# Side-chain chemistry at a minibinder's interface with HigA

A phenylalanine on a loop was the landmark of this site, which also took in helices bearing hydrophobic and charged side chains. The target was an addiction module antidote protein of the HigA family, and the binder was a helical miniprotein of 65 residues.

Target sequence: MSNDKKTIKEMRANEMTPAFPTHPGDVLKDEIEYRGISQRQLAEEMGIAYSALNEILNARRPVTEKTALLFEAALGVNAEPLLKMQMGYNLQSTKNDSTFMARLAKVRRVAAAL

Starting binder: SSEALRRKIQKVYFLLLINPEQYNDDYIKMQKDLKKEAKEAGSKEAEEQADEDLEKMEEIKKALQ

Predicted complex (target, then binder):
Amino acid sequence: MSNDKKTIKEMRANEMTPAFPTHPGDVLKDEIEYRGISQRQLAEEMGIAYSALNEILNARRPVTEKTALLFEAALGVNAEPLLKMQMGYNLQSTKNDSTFMARLAKVRRVAAAL
Amino acid sequence: SSEALRRKIQKVYFLLLINPEQYNDDYIKMQKDLKKEAKEAGSKEAEEQADEDLEKMEEIKKALQ
């Protein structure tokens, strides 16, 4: 990994609010397919259940700090970009939640009246 | 579609970010191919995105040399 955090920060089109949220599991799935690594082999190396890994790779389970470090240990990938992708995915998913966005609009109206 | 191309271009950039040393030439080649596809499809947004990402990807590669 480059020592220059500006390179990661300058993912302007791919940063915190992309038009298309990318779950880190989608990227990891492509990576292991490119390497020819099976999901079962990877789960064994990471010491987690195959079903847990499969859920992450199919965007049904988040990448946490612990699993990001397990991916780093097993694959040699960098955990930090994985966690940043997960945060961006979570934020975009929340912005698509109309019930929550209605609550947020109410909060904004109250704040504007202060 | 332009959205499909932009999603692929974004994913290729993320592939390099998570593994910048081992396959960077392959990821850069993939991105160049996607830029060509975007140009042939007439998608200026996807082409510009690929150009921006390629510039960053090349900088990362040079920084690791």
């Amino acid at each position: 990994m480059s020592n220059d955090k500006k390179t990661i920060k300058e993912m302007r089109a791919n940063e915190m609010t992309p038009a298309f949220p990318t779950h880190p599991g989608d990227v990891l799935k492509d990576e292991i397919e490119y390497r020819g690594i099976s999901q079962r082999q990877l789960a064994e190396e990471m010491g987690i259940a195959y079903s847990a890994l499969n859920e992450i790779l199919n965007a049904r389970r988040p990448v946490t700090e612990k699993t990001a470090l397990l991916f780093e240990a097993a694959l040699g990938v960098n955990a930090e970009p994985l966690l940043k992708m997960q945060m961006g995915y979570n934020l975009q998913s929340t912005k698509n939640d109309s019930t929550f966005m209605a609550r947020l609009a109410k909060v904004r109206r109250v704040a504007a009246a202060l | 579609s332009s959205e499909a191309l932009r999603r692929k271009i974004q994913k290729v950039y993320f592939l390099l970010l998570i593994n910048p040393e081992q396959y960077n030439d392959d990821y850069i080649k993939m991105q160049k191919d996607l830029k060509k596809e975007a140009k042939e499809a007439g998608s200026k947004e996807a082409e510009e995105q690929a150009d921006e990402d390629l510039e960053k990807m090349e900088e990362i590669k040079k920084a690791l040399q």

Every structure and outcome described here was computed, and none was measured. Each round changed the parent, meaning the best binder up to that point.

## Helix 1 and the hydrophobic surface

Round 1 combined p.Arg6Tyr, p.Ile18Leu and p.Glu52Ile, and predicted binding was lower. In the parent, Ile18 lay against target Val27, Glu31, Val77 and Leu82, while binder Glu52 formed a salt bridge with target Arg12. The variant could not be placed reliably, and no single change could be blamed.

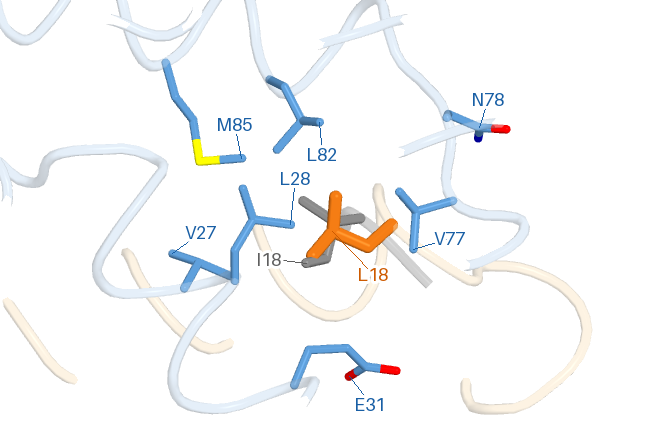
The p.Ile18Leu change near target Val27, Glu31, Val77 and Leu82, with the old side chain gray, the new one orange and target residues blue. Dashes in these pictures mark polar contacts in a single prediction; some don't hold up in repeat predictions, and the text doesn't count them.

With p.Glu3Leu in place in round 2, the modelled binder appeared to underperform the parent. Binder Glu3 had rested on target Phe20, the loop phenylalanine. Leucine might seem a natural partner for that ring, but without a trustworthy pose the loss went unexplained.

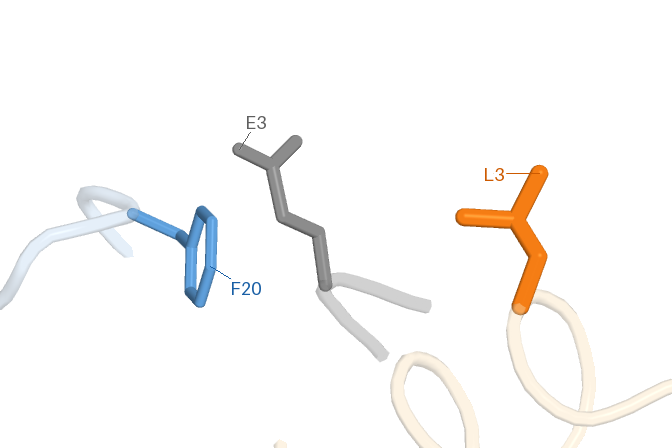
The p.Glu3Leu change beside target Phe20, overlaid on the parent's pose.

In a word, the prediction for p.Phe14Leu in round 3 was worse. The binder's ring had spanned target Thr22, Val27 and Met85. No dependable pose emerged, though leucine plausibly offered too little surface to cover that patch.

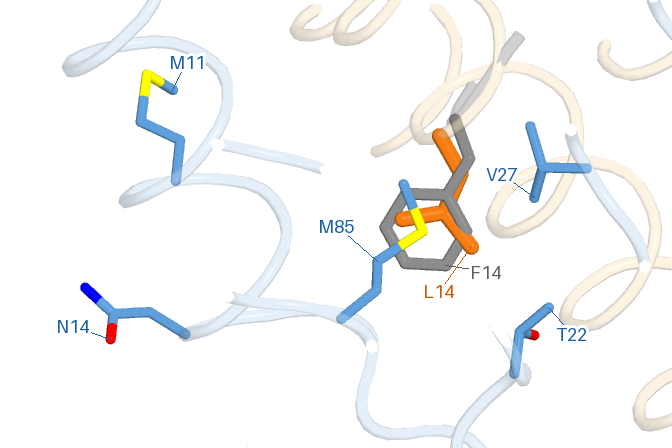
The p.Phe14Leu change with target Thr22, Val27 and Met85.

In round 4, p.Phe14Ile with p.Leu17Glu seemed to hurt predicted binding. The pair removed the same ring and put a charge where binder Leu17 had touched target Pro81. Either could have weakened hydrophobic packing, but the binder's placement was too uncertain to tell.

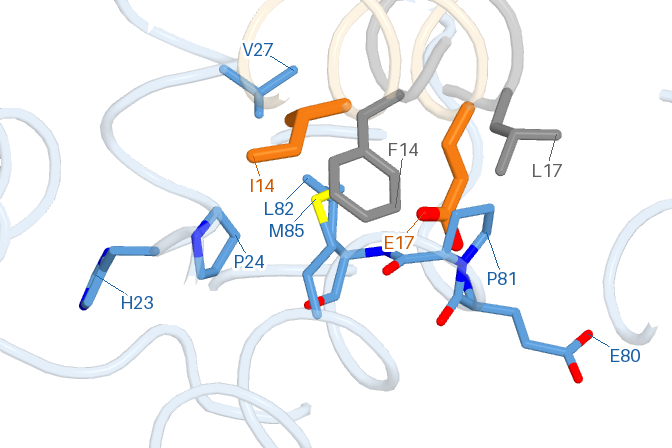
The p.Phe14Ile and p.Leu17Glu changes near target Val27, Pro81 and Met85, overlaid on the parent's pose.

## Helix 3 and the margins of the interface

Round 5 examined p.Lys56Leu, and the computed result was a loss relative to the parent. Binder Lys56 had lain along target Glu10 and Met11, hydrogen bonding to the backbone of the former. A leucine side chain cannot make that bond, which may have mattered, although the variant gave no reliable pose.

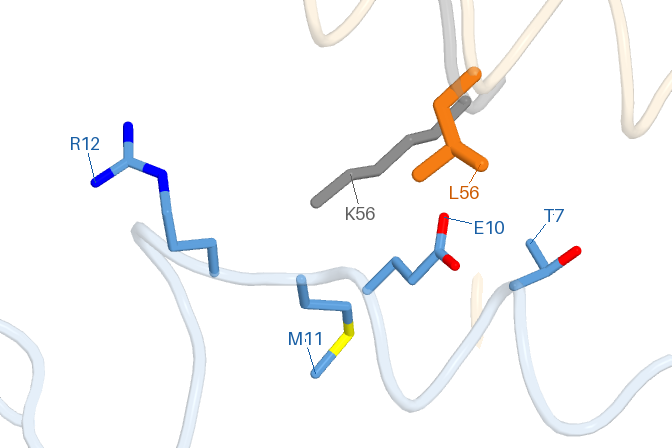
The p.Lys56Leu change near target Glu10 and Met11, overlaid on the parent's pose.

For p.Leu16Phe with p.Leu64Gln in round 6, predicted binding was higher, and both were kept. Neither position held a steady target contact before or after. The binder shifted and its Ile18 left target Val27, so the contacts did not explain the gain.

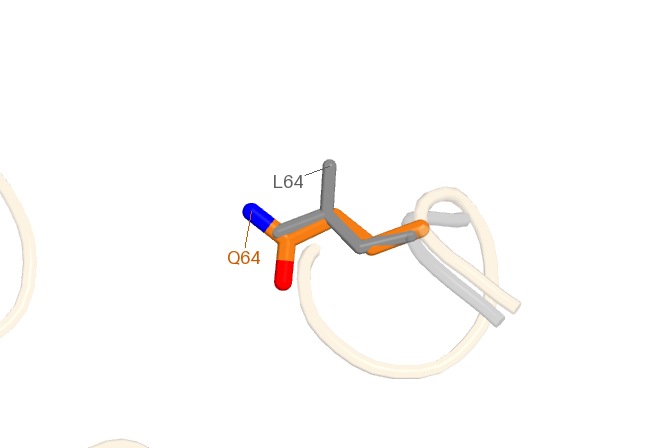
The p.Leu64Gln change, with the parent overlaid on the new pose and no target residue near enough to draw.

## Around the target's acidic helix

With p.Leu15Arg in place in round 7, the binder was predicted to outbind the parent, and replaced it. Binder Leu15 had leaned on target Val27 and Glu31. In a shifted pose, arginine formed a salt bridge with that glutamate and lay against target Tyr34. Its long stem and charged tip probably suited a surface that was both aromatic and acidic.

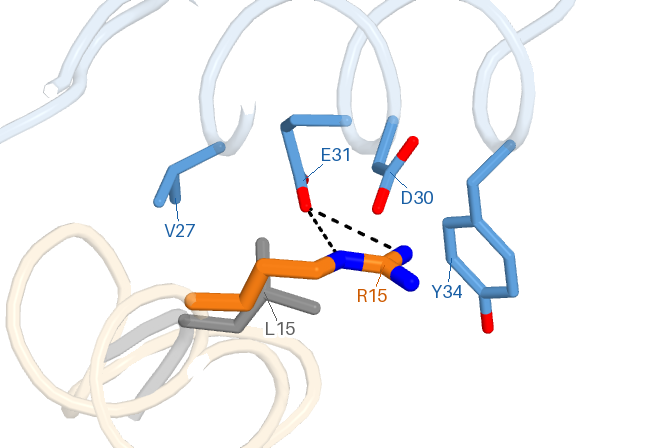
The p.Leu15Arg change with target Val27, Asp30, Glu31 and Tyr34.

The one-word prediction for p.Phe14Tyr in round 8 was neutral, and the parent stayed. Although the pose moved, tyrosine covered target Thr22, Val27 and Met85 as phenylalanine had. The ring apparently did the work, with the hydroxyl merely tolerated.

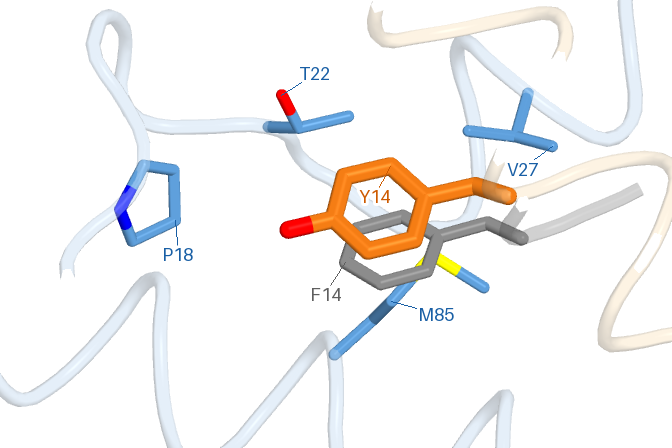
The p.Phe14Tyr change with target Pro18, Thr22, Val27 and Met85.

## The target's first helix and the following loop

In round 9, p.Asn24Asp seemed to help modelled binding and was carried forward. Asparagine had lacked a steady partner, whereas aspartate formed a salt bridge with target Lys9. As the pose adjusted, the backbone of binder Phe16 also bonded to that lysine, binder Tyr13 met target Met16, and binder Glu3 regained target Phe20. The charge pair may have anchored this arrangement.

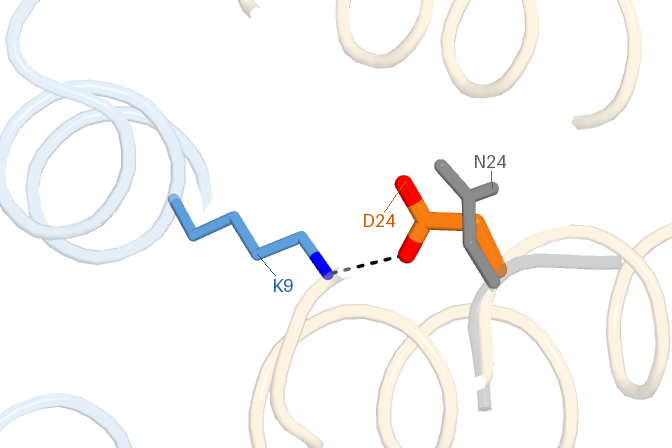
The p.Asn24Asp change beside target Lys9, with the parent overlaid on the new pose.

Round 10 tested p.Phe14Tyr with p.Asp24Ser and returned a predicted loss. Serine gave up the salt bridge to target Lys9, and binder Phe16 lost hold of that lysine too. Tyrosine kept the ring's partners except target Pro18. Since it had been neutral in an earlier parent, the missing charge was the likelier cause.

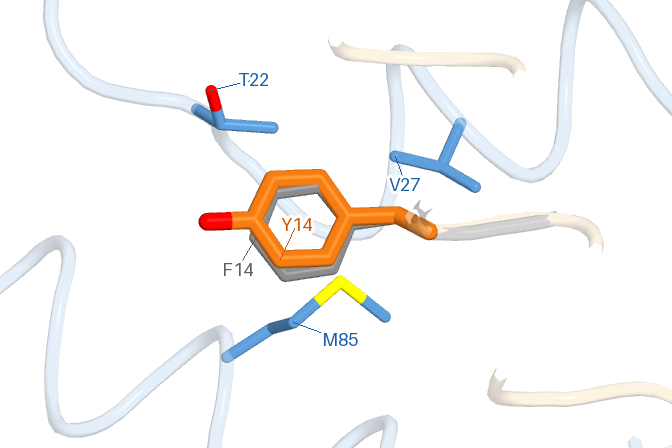
The p.Phe14Tyr change near target Thr22, Val27 and Met85, with the parent overlaid on the new pose.

For p.Tyr13Glu with p.Met30Tyr in round 11, predicted binding was far lower. Binder Tyr13 had covered target Met16, but glutamate only grazed target Ala13. Binder Met30 had touched target Tyr34, but its replacement found no steady partner. Helix 1 also slid off target Phe20. Lost packing probably mattered, though the changes could not be separated.

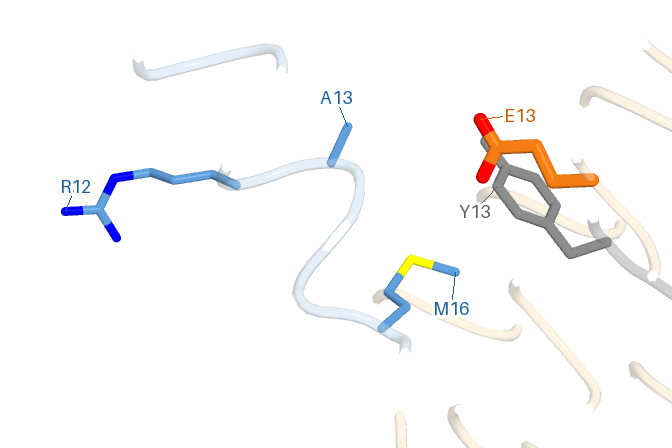
The p.Tyr13Glu change with target Arg12, Ala13 and Met16.

Carrying p.Arg6Met in round 12, the modelled binder appeared to fall short of the parent. Arginine had rested on target Phe20, which methionine only brushed. Farther away, binder Glu21 and Ile60 lost their packing against target Lys5 and Ile8, respectively. In this parent, the change may have loosened the fit more widely.

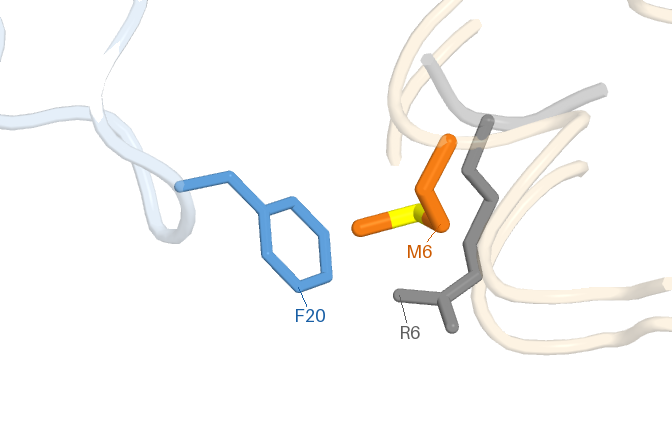
The p.Arg6Met change beside target Phe20.

Summed up in a word, the prediction for p.Phe16Trp in round 13 was worse. Tryptophan preserved both the packing and the backbone hydrogen bond with target Lys9, while binder Leu17 lost target Arg12. The bulkier ring perhaps disturbed its neighbours, but its own contacts offered no explanation.

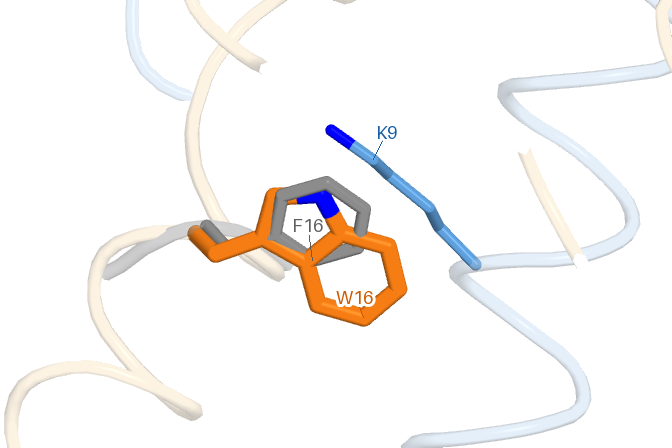
The p.Phe16Trp change beside target Lys9.

## The binder's loop, helix 2 and the start of helix 1

In round 14, p.Asn19Glu seemed to hurt predicted binding badly. Binder Asn19 had hydrogen bonded to target Arg35. Glutamate made a salt bridge there, but it also sat close to target Glu31, and binder Lys11 and Tyr13 lost packing elsewhere. Repulsion between the acids probably outweighed the new bridge: a charge has to suit all its neighbours.

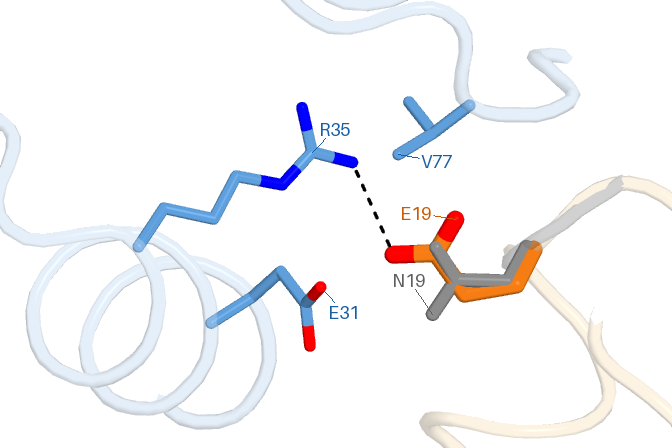
The p.Asn19Glu change near target Glu31, Arg35 and Val77, with the parent overlaid on the new pose.

Round 15 examined p.Arg6Met with p.Met30Glu, and the computed result was a loss. This time binder Met6 stayed against target Phe20, but binder Glu30 scarcely reached target Tyr34, where methionine had packed. Because p.Arg6Met had already lost on its own, the cost of the glutamate remained uncertain.

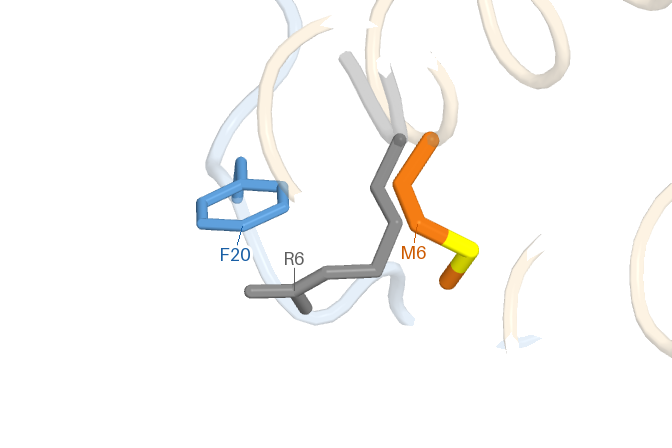
The p.Arg6Met change with target Phe20.

For p.Asp24Tyr with p.Ala63His in round 16, expected binding was far lower. The salt bridge to target Lys9 vanished, as did the faint contact of binder Ala63 with target Ile8, and the binder took a different pose. This fitted an anchoring role for binder Asp24, although histidine may have contributed.

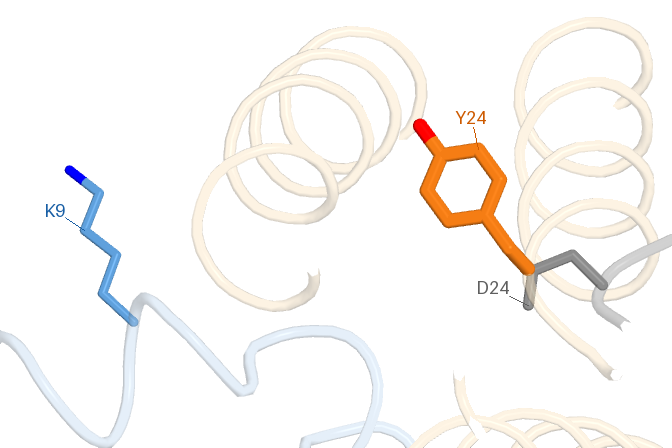
The p.Asp24Tyr change with target Lys9.

With p.Arg7Ala and p.Met30Tyr in round 17, the binder was predicted to fall far behind the parent. Binder Arg7 had lain on target Phe20, whereas the short alanine only skimmed target Thr22. In the shifted pose, binder Arg6 also left that ring, and position 30 lost target Tyr34. Both variants containing p.Met30Tyr had fared very poorly, but neither isolated it.

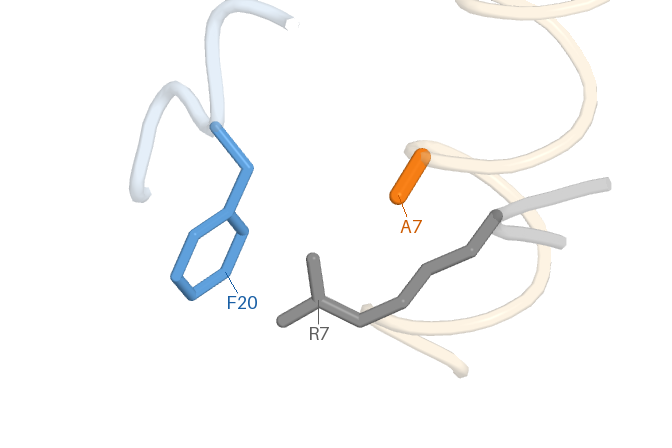
The p.Arg7Ala change with target Phe20.

## The central patch and its flanks

In a word, the prediction for p.Arg6Met, p.Phe14Tyr and p.Asp53Tyr in round 18 was better, and all three were kept. Binder Met6 and Tyr14 retained their predecessors' contacts. Binder Asp53 had lacked a steady partner, but tyrosine settled against target Met16, joined by binder Glu52. Covering that methionine was a plausible source of the gain, since the other changes had not helped singly, but p.Asp53Tyr was never tested alone.

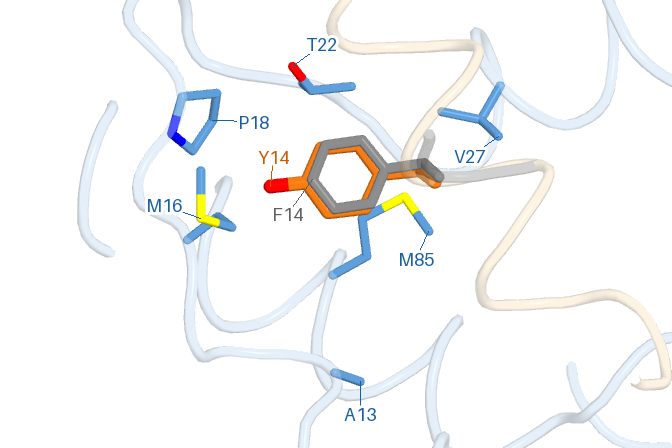
The p.Phe14Tyr change with target Met16, Pro18, Thr22, Val27 and Met85.

In round 19, p.Tyr14Asn, p.Arg15Met and p.Phe16Leu together seemed to hurt modelled binding. Asparagine kept target Val27 and Met85 but lost target Pro18 and Thr22. Methionine preserved arginine's packing without its salt bridge to target Glu31. Leucine retained the backbone bond to target Lys9 but no longer lay against it. Any of these losses could have counted.

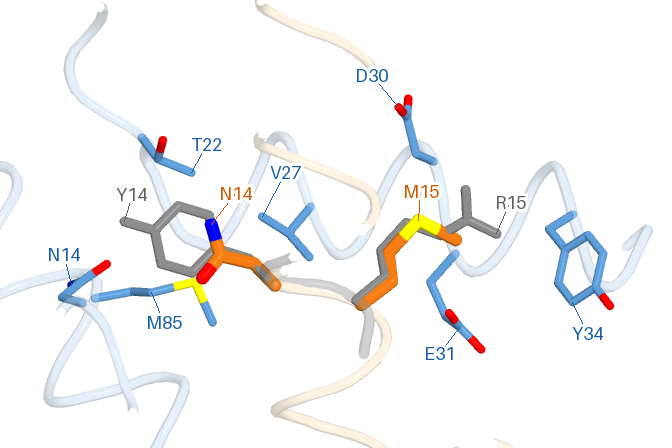
The p.Tyr14Asn and p.Arg15Met changes with target Thr22, Val27, Glu31, Tyr34 and Met85.

## The whole interface

The best design came from round 18, with predicted binding far better than at the start and a confidently modelled interface. It carried p.Arg6Met, p.Phe14Tyr, p.Leu15Arg, p.Leu16Phe, p.Asn24Asp, p.Asp53Tyr and p.Leu64Gln.

Final binder: SSEALMRKIQKVYYRFLINPEQYDDDYIKMQKDLKKEAKEAGSKEAEEQADEYLEKMEEIKKAQQ

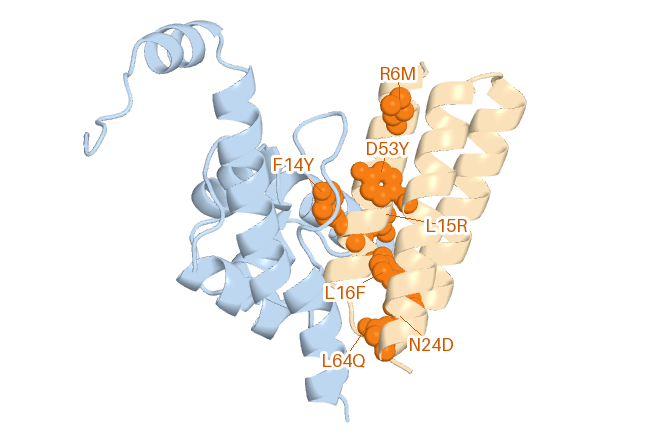
The final complex, with the target pale blue, the binder pale orange and side chains that differ from the start as orange spheres.

The predictions favored a hydrophobic centre bordered by matched charges. At binder position 14, that meant phenylalanine or tyrosine over target Thr22, Val27 and Met85, with binder Ile18 retained against target Val77 and Leu82. The clearest gains came from binder Arg15 facing target Glu31 and binder Asp24 facing target Lys9. At binder position 19, neutral asparagine suited the opposing charges of target Glu31 and Arg35.

On the weaker evidence of combined changes, the predictions also favored binder Tyr13 and Tyr53 around target Met16, binder Met30 on target Tyr34, and the long binder Arg7 against target Phe20. They disfavored smaller, nonaromatic side chains at binder position 14, tryptophan in place of phenylalanine at 16, glutamate at 19, loss of the acid at 24 and, at least in the starting binder, leucine at 3 or 56.